# Side-chain swaps in a minibinder against a DUF2203 protein

The target was a DUF2203 family protein from *Fictibacillus*.

Target sequence: MKVFTLEEANQLLPVISRELETLENIQYLFEKDYEEFQGMQLYLTEDDAEYWEEHFRVMEMQAEHCIHNILSFGVLFEDLEAAVIRFPAIFNGKEGFFRWTPDEPTVMSYLENSKETEECVSLIN

Starting binder sequence: MDNKEQLEGLKKALEYFKKIIKEKGYDDPEIKEYIEMIEELIEELEEDDDDDDDDDDVLELFHMIMVFLFRLKLYFYANIR

This is the structural model for those sequences.
């Protein structure tokens, strides 16, 4: 498992943010395209319906690709829906994770390894 | 594709994911929540098999299931890999 410095994690944020935005757009488009498909369903042949099914399969593959790209950096999803990312890290001699969400301009917090609730340590000191 | 064929396909897809989750021993509350929501919607579709059902209601239920199944697949991929 890759261990990140704070600088390495911060350098990846633009790329990860771009993948998360793409993923969010695909989820939105899936919902809209499926609604459109249903509106036309009474007028589609079986061949047209198979074409739409392939279209949705491709969208699923594209979304999975976004997730794979993010995971390929060695990061983890804490919460996919809220877009909370963890970077495996060692900070002040302790194993844990940097924690980041796109609402933050840089990585601002660290979580020591624990399943129990622990306070995030601010990194802006 | 008629509603019965579509529903059977959805049930097969859900059972596939439930099988993999059980085999790998995943214990993710988000995945469990989505599975429960999809199962509840499928039960609602099975109860609404009367001829006098409104097509818009059936299409809405299928739409919700497809969106939740899509998100379930993503959560599965993000949390398992």
């Amino acid at each position: 498992m890759k261990v990140f410095t704070l600088e390495e994690a911060n350098q990846l944020l633009p790329v990860i943010s771009r993948e998360l935005e793409t993923l969010e757009n695909i989820q939105y488009l899936f919902e809209k395209d499926y609604e459109e498909f249903q509106g036309m369903q009474l007028y589609l042949t079986e061949d047209d319906a198979e074409y739409w099914e392939e279209h949705f399969r491709v969208m699923e593959m594209q979304a999975e690709h976004c997730i794979h790209n993010i995971l390929s950096f060695g990061v983890l999803f804490e919460d996919l829906e809220a877009a909370v990312i963890r970077f495996p890290a060692i900070f002040n001699g302790k194993e844990g994770f940097f924690r980041w969400t796109p609402d933050e301009p840089t990585v601002m917090s660290y979580l020591e390894n624990s399943k129990e609730t622990e306070e995030c340590v601010s990194l802006i000191n | 594709m008629d509603n019965k064929e579509q529903l059977e396909g959805l049930k097969k897809a859900l059972e596939y994911f439930k099988k993999i989750i059980k085999e790998k021993g995943y214990d993710d509350p988000e995945i469990k929540e989505y599975i429960e929501m999809i199962e509840e919607l499928i039960e609602e579709l099975e109860e609404d098999d009367d001829d006098d059902d409104d097509d818009d209601d059936v299409l809405e239920l299928f739409h919700m299931i497809m969106v939740f199944l899509f998100r379930l697949k993503l959560y599965f991929y993000a949390n398992i890999r």

All structures were modelled, and every binding effect is a prediction drawn from them, not a measurement.

## H63->E, M66->P, F70->A and R71->A

The mutant combining H63->E, M66->P, F70->A and R71->A showed a large loss in predicted affinity. In binder helix 3, H63 had hydrogen-bonded to the target's E31 backbone, M66 had touched target Y34, F70 had rested on target Q27, F30 and E60, and R71 had paired with target E31. The mutant could not be placed reliably. Lost contacts or a helix-breaking proline could have been responsible, and the starting design remained the current lead.

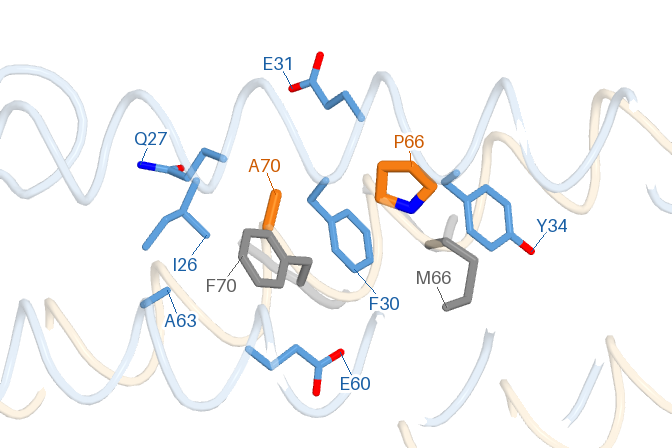
F70->A and M66->P laid onto the earlier pose, with old side chains gray, new ones orange and target residues, including F30 and Y34, blue. Throughout, dashed lines are the polar contacts of just the one model drawn; only those that persist from model to model count as bonds in the text.

## Q6->Y

The binder with Q6->Y was a weaker predicted hit than the current lead. Both glutamine and tyrosine at this helix 1 position hydrogen-bonded to target Y34, so the contacts did not explain the decline. Glutamine stayed.

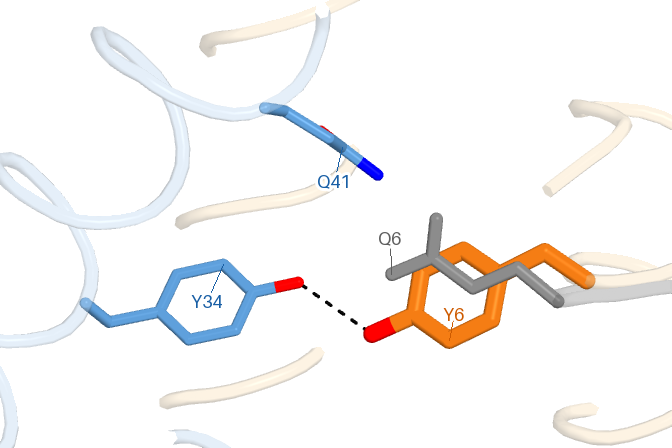
Q6->Y beside target Y34 and Q41.

## Y34->F, F70->A, L74->R and A78->G

The bottom line on Y34->F, F70->A, L74->R and A78->G was far poorer predicted binding. Binder Y34 had only grazed target E81, but L74 had nestled against target Q27, A63 and I67, and A78 against target I67 and F77. No dependable complex emerged. Removing the F70 ring while putting a charge into this largely nonpolar patch was a plausible cause, and the swaps were dropped.

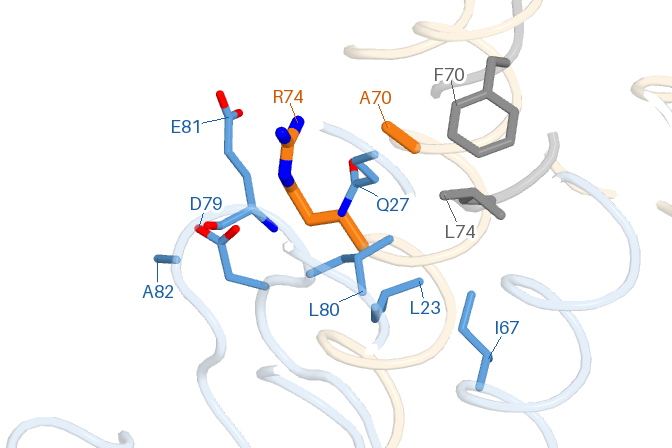
L74->R and F70->A laid onto the earlier pose, near target L23, Q27 and I67.

## F70->I and R71->V

The model said that F70->I with R71->V greatly weakened the interface, and neither was kept. The binding arrangement became uncertain. Isoleucine offered less surface than the ring that had met target F30, and valine could not replace the salt bridge to target E31. Both are also β-branched, which helices tend to disfavor, but these effects could not be separated.

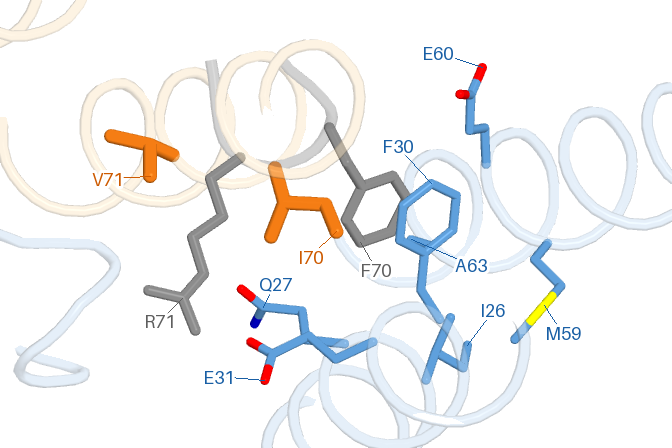
F70->I and R71->V superimposed on the earlier pose, near target Q27, F30, E31 and E60.

## L74->T

For the L74->T mutant, predicted binding deteriorated sharply. Leucine, in helix 3, had reached target Q27, A63 and I67, whereas threonine left the binder without a convincing placement. This lone swap suggested that a short, polar side chain could not supply the hydrophobic packing needed here. Leucine was retained.

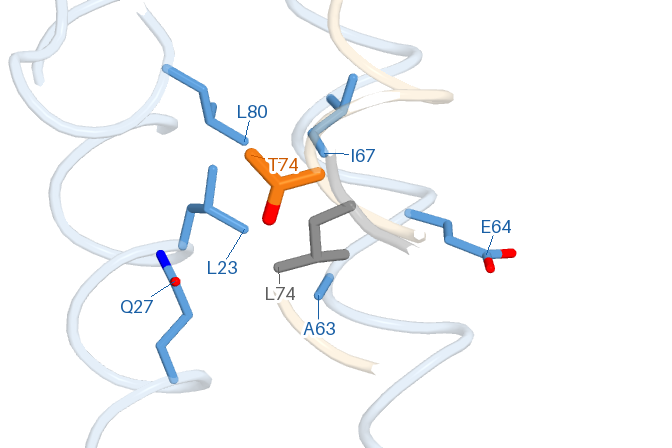
L74->T laid onto the earlier pose, among target Q27, A63 and I67.

## K73->A

Mutant K73->A, modelled against the target, suffered a large loss in affinity and was discarded. The helix 3 lysine had formed a salt bridge with target E60, and with alanine no reliable complex was found. Target E64 also lay nearby, so this acidic stretch probably favored a long, positively charged partner.

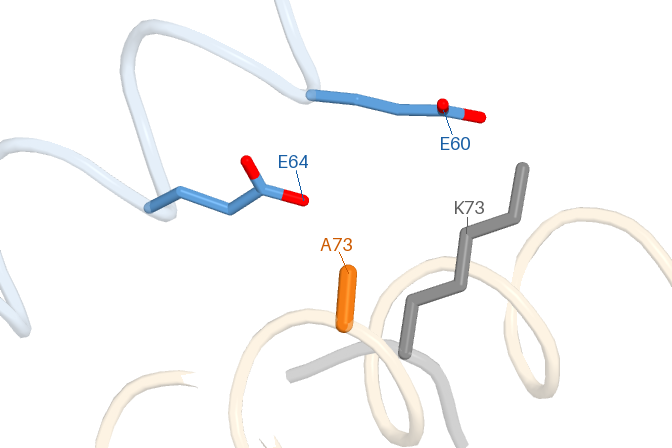
K73->A superimposed on the earlier pose, opposite target E60 and E64.

## M66->V

With M66->V, the binder was a stronger predicted hit and became the current lead. Methionine in helix 3 had lain against target Y34, while valine engaged both F30 and Y34. A compact hydrophobic group apparently suited these aromatic rings better than a long, flexible one. The gain came even though binder L59 lost its packing against target Q38, and binder Y77 against target H68.

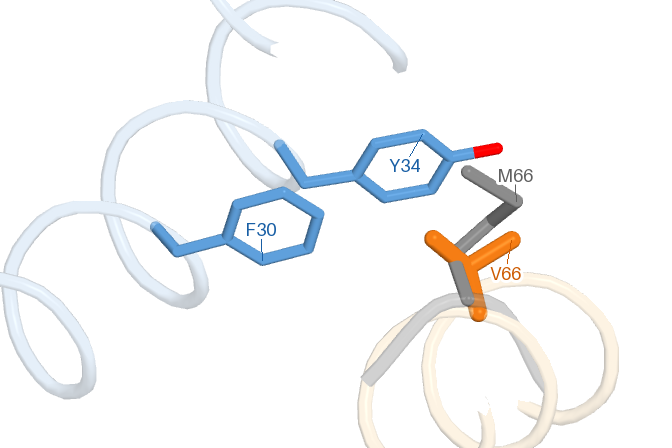
M66->V against target F30 and Y34.

## F62->A

The verdict on F62->A was poorer predicted binding, so phenylalanine stayed. Its ring, on helix 3, had only brushed target Y34 and Q38. Alanine still skimmed Q38, and binder L59 regained its packing there. Such faint changes did not readily explain the loss.

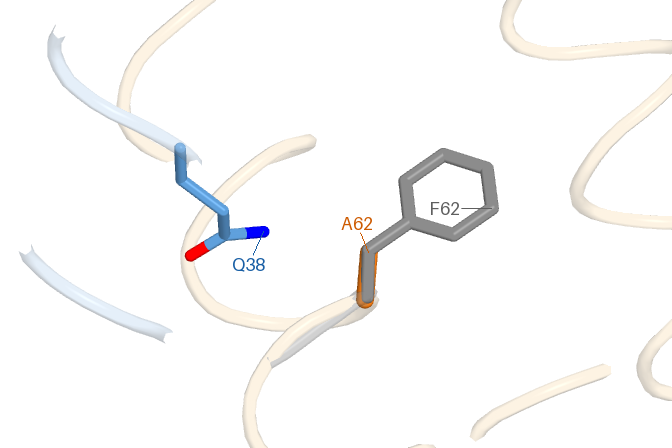
F62->A near target Q38.

## L74->W

According to the model, L74->W severely weakened the interface. Leucine's fit against target Q27, A63 and I67 gave way to an uncertain placement, and the swap was rejected. Tryptophan was probably too bulky. Taken with the threonine result, this implied that the site selected for size and shape as well as hydrophobicity.

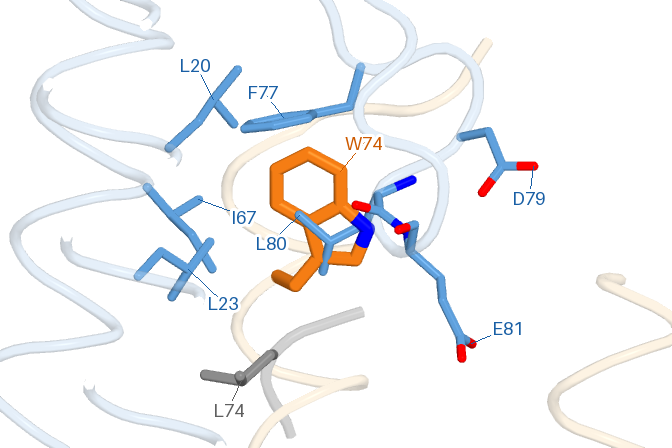
L74->W laid onto the earlier pose, near target L23, I67, F77 and L80.

## H63->V and K73->Y

For the mutant with H63->V and K73->Y, binding was expected to deteriorate greatly, and the current lead stood. Histidine had hydrogen-bonded to the target's E31 backbone and touched its Y34 and E35, while lysine had paired with target E60. No trustworthy arrangement remained. Given the K73->A result, losing lysine may have been enough, leaving valine's effect unknown.

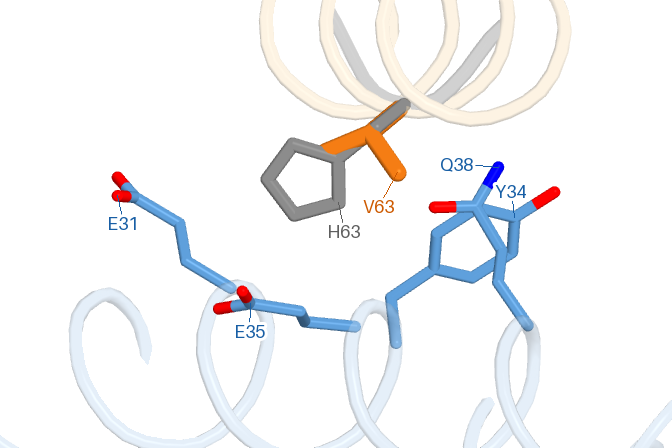
H63->V superimposed on the earlier pose, beside target E31, Y34, E35 and Q38.

## E30->Q, L59->H, L74->K and A78->M

The mutant carrying E30->Q, L59->H, L74->K and A78->M showed a steep loss in computed affinity and was set aside. Binder E30 had sat near target D79, the L59 backbone had hydrogen-bonded to target Q38, and A78 had touched target F77 and L80. The new contacts were uncertain. Charge at binder position 74 or crowding at 78 could have outweighed any relief from neutralizing E30.

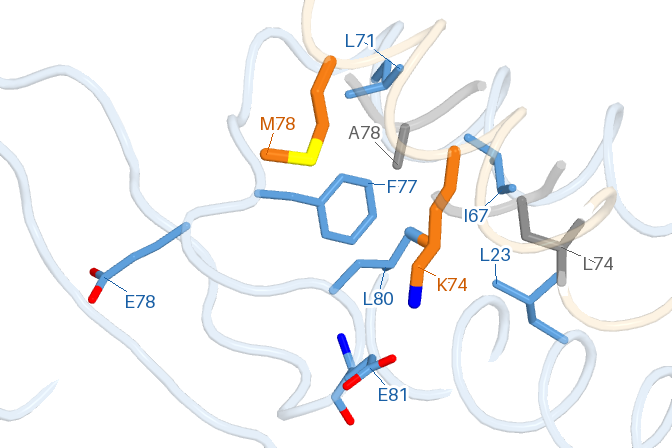
L74->K and A78->M near target I67, L71, F77 and L80.

## F62->M and F70->V

The binder with F62->M and F70->V was a much weaker predicted hit than the current lead, which was kept. F62 had been peripheral, whereas F70 had spread across target Q27, F30, E60 and A63. The mutant had no well-defined position on the target. Valine probably covered too little of that surface, although a contribution from F62->M could not be excluded.

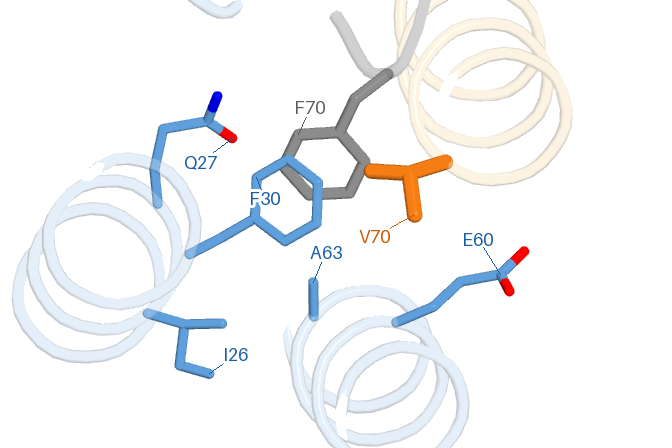
F70->V facing target Q27, F30, E60 and A63.

## Y34->E, F62->A, V67->K and L74->Q

The net result of Y34->E, F62->A, V67->K and L74->Q was far poorer predicted binding, and none was adopted. In the current lead, binder Y34 in helix 2 hydrogen-bonded to target E81, and V67 leaned on target E31. The mutant yielded no credible complex. Possible causes included repulsion from target E81, another polar replacement for L74 and the already unfavorable F62->A.

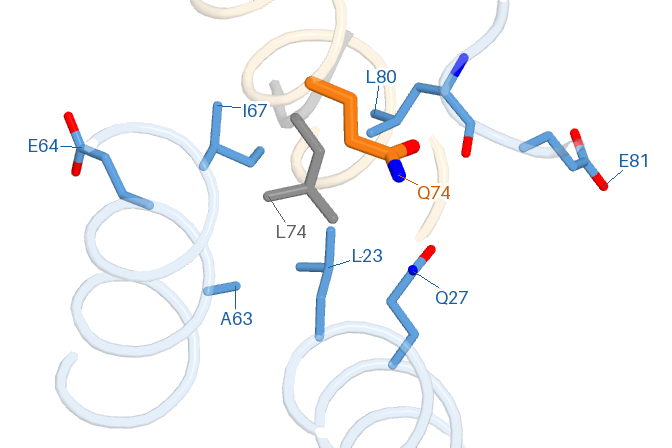
L74->Q laid onto the earlier pose, among target Q27, A63 and I67.

## V66->K and K73->P

The model indicated that V66->K with K73->P drastically weakened the interface, so both were dropped. Valine had met target F30 and Y34, and K73 had paired with target E60, but the mutant could not be positioned with confidence. It put a charge at an aromatic patch while removing one from an acidic patch, and proline may also have distorted helix 3.

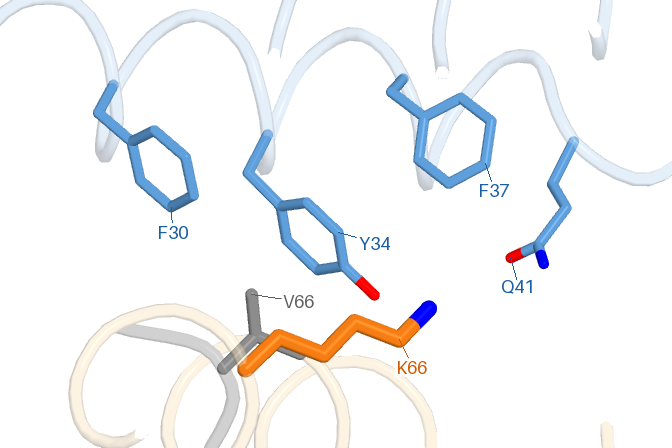
V66->K superimposed on the earlier pose, near target F30, Y34 and F37.

## E30->R and D57->E

For the mutant with E30->R and D57->E, predicted binding improved, and both swaps entered the current lead. In helix 2, E30 had sat close to the like charge of target D79, whereas arginine formed a salt bridge with target E81. Binder position 57 made no lasting contact before or after, and A78 lost its packing against target L80. Charge complementarity was the likelier source of the gain, though neither swap was tested alone.

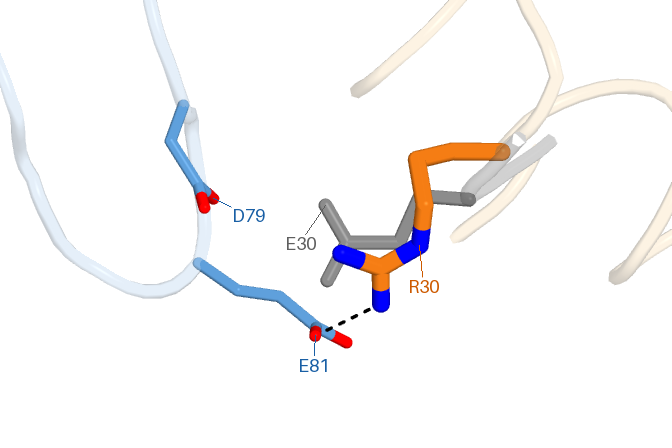
E30->R beside target D79 and E81.

## Q6->R, K73->I, Y75->Q and Y77->F

Modelled against the target, the mutant with Q6->R, K73->I, Y75->Q and Y77->F showed a large loss in affinity and was not kept. Q6 had hydrogen-bonded to target Y34, Y75 had covered target L80 and E81, and Y77 had lain along target E64 and I67. No secure placement survived. Removing the K73 salt bridge was again a likely contributor, obscuring the effects of the other swaps.

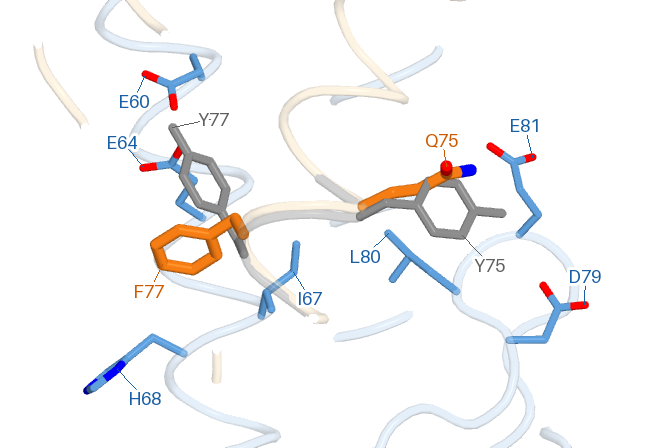
Y77->F and Y75->Q near target E64, I67, L80 and E81.

## D49->E, L59->D, H63->V and Y77->V

The binder with D49->E, L59->D, H63->V and Y77->V was a stronger predicted hit and took over as the current lead. L59 had touched target Q38 and made a backbone hydrogen bond with it, and aspartate likewise packed and bonded there. V63 gave up histidine's bond to the target's E31 backbone but added Q38 to its contacts with target Y34 and E35. V77 preserved the packing against target E64 and I67, while position 49 still had no stable contact.

Elsewhere, binder Q6 gained hydrogen bonds to target Q38 and Q41, F62 settled against target Q38, and R71 lost its salt bridge to target E31. A closer fit around Q38 may have produced the gain, but no single swap could be credited.

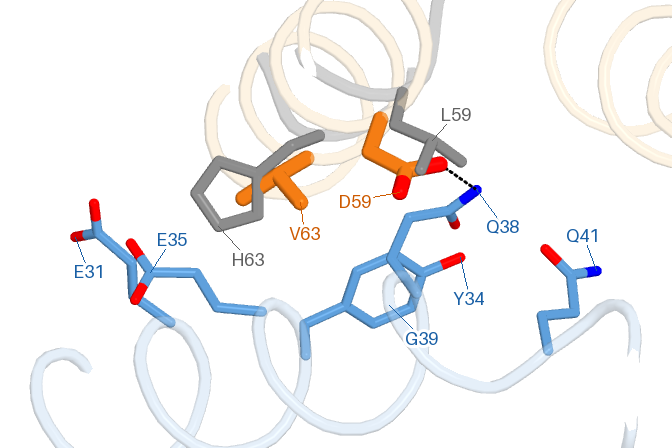
H63->V and L59->D beside target Y34, E35, Q38 and Q41.

## F62->A and K73->Y

The bottom line on F62->A with K73->Y was much poorer predicted binding, and the current lead was unchanged. Phenylalanine had rested on target Q38 and lysine had paired with target E60. Without them, the binder's placement was unresolved. This agreed with the earlier losses from single swaps at both positions.

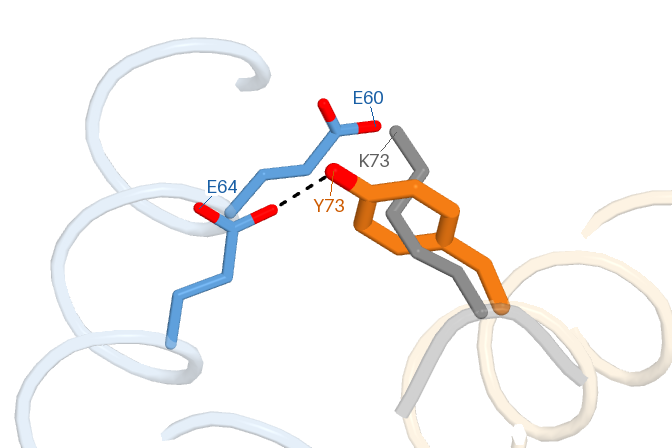
K73->Y opposite target E60 and E64.

## The resulting design

The best design carried E30->R, D49->E, D57->E, L59->D, H63->V, M66->V and Y77->V. It was predicted to bind far better than the starting design, with a confidently modelled interface.

Final binder sequence: MDNKEQLEGLKKALEYFKKIIKEKGYDDPRIKEYIEMIEELIEELEEDEDDDDDDDEVDELFVMIVVFLFRLKLYFVANIR

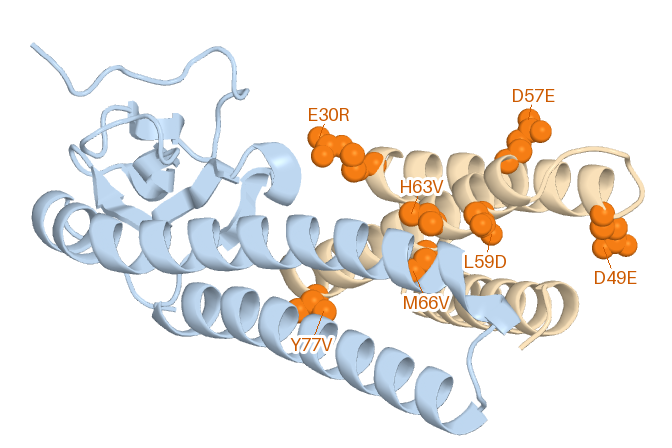
The whole final complex, with the target pale blue, the binder pale orange and side chains that differ from the start as orange spheres.

## What this target wanted from a binder

The predictions favored a hydrophobic face on binder helix 3: leucine at 74 against target A63 and I67, phenylalanine at 70 across target Q27 and F30, and compact valine at 66 against target F30 and Y34. Every mutant lacking F70 fared badly, though it was never replaced alone. Binder V63, V67, Y75, V77 and A78 extended this face, and phenylalanine was preferred to alanine at 62.

Around that face, the predictions favored positive charges opposite target acids, most clearly binder K73 at target E60 and probably R30 at target D79 and E81. The R71 salt bridge appeared dispensable in the final design. Binder Q6 supplied hydrogen bonds to target Y34, Q38 and Q41, and D59 also bonded to Q38.

The predictions disfavored polar, charged or oversized side chains at binder position 74, every tested replacement of K73, and tyrosine at 6. Proline in helix 3 also looked best avoided, although it appeared only alongside other swaps.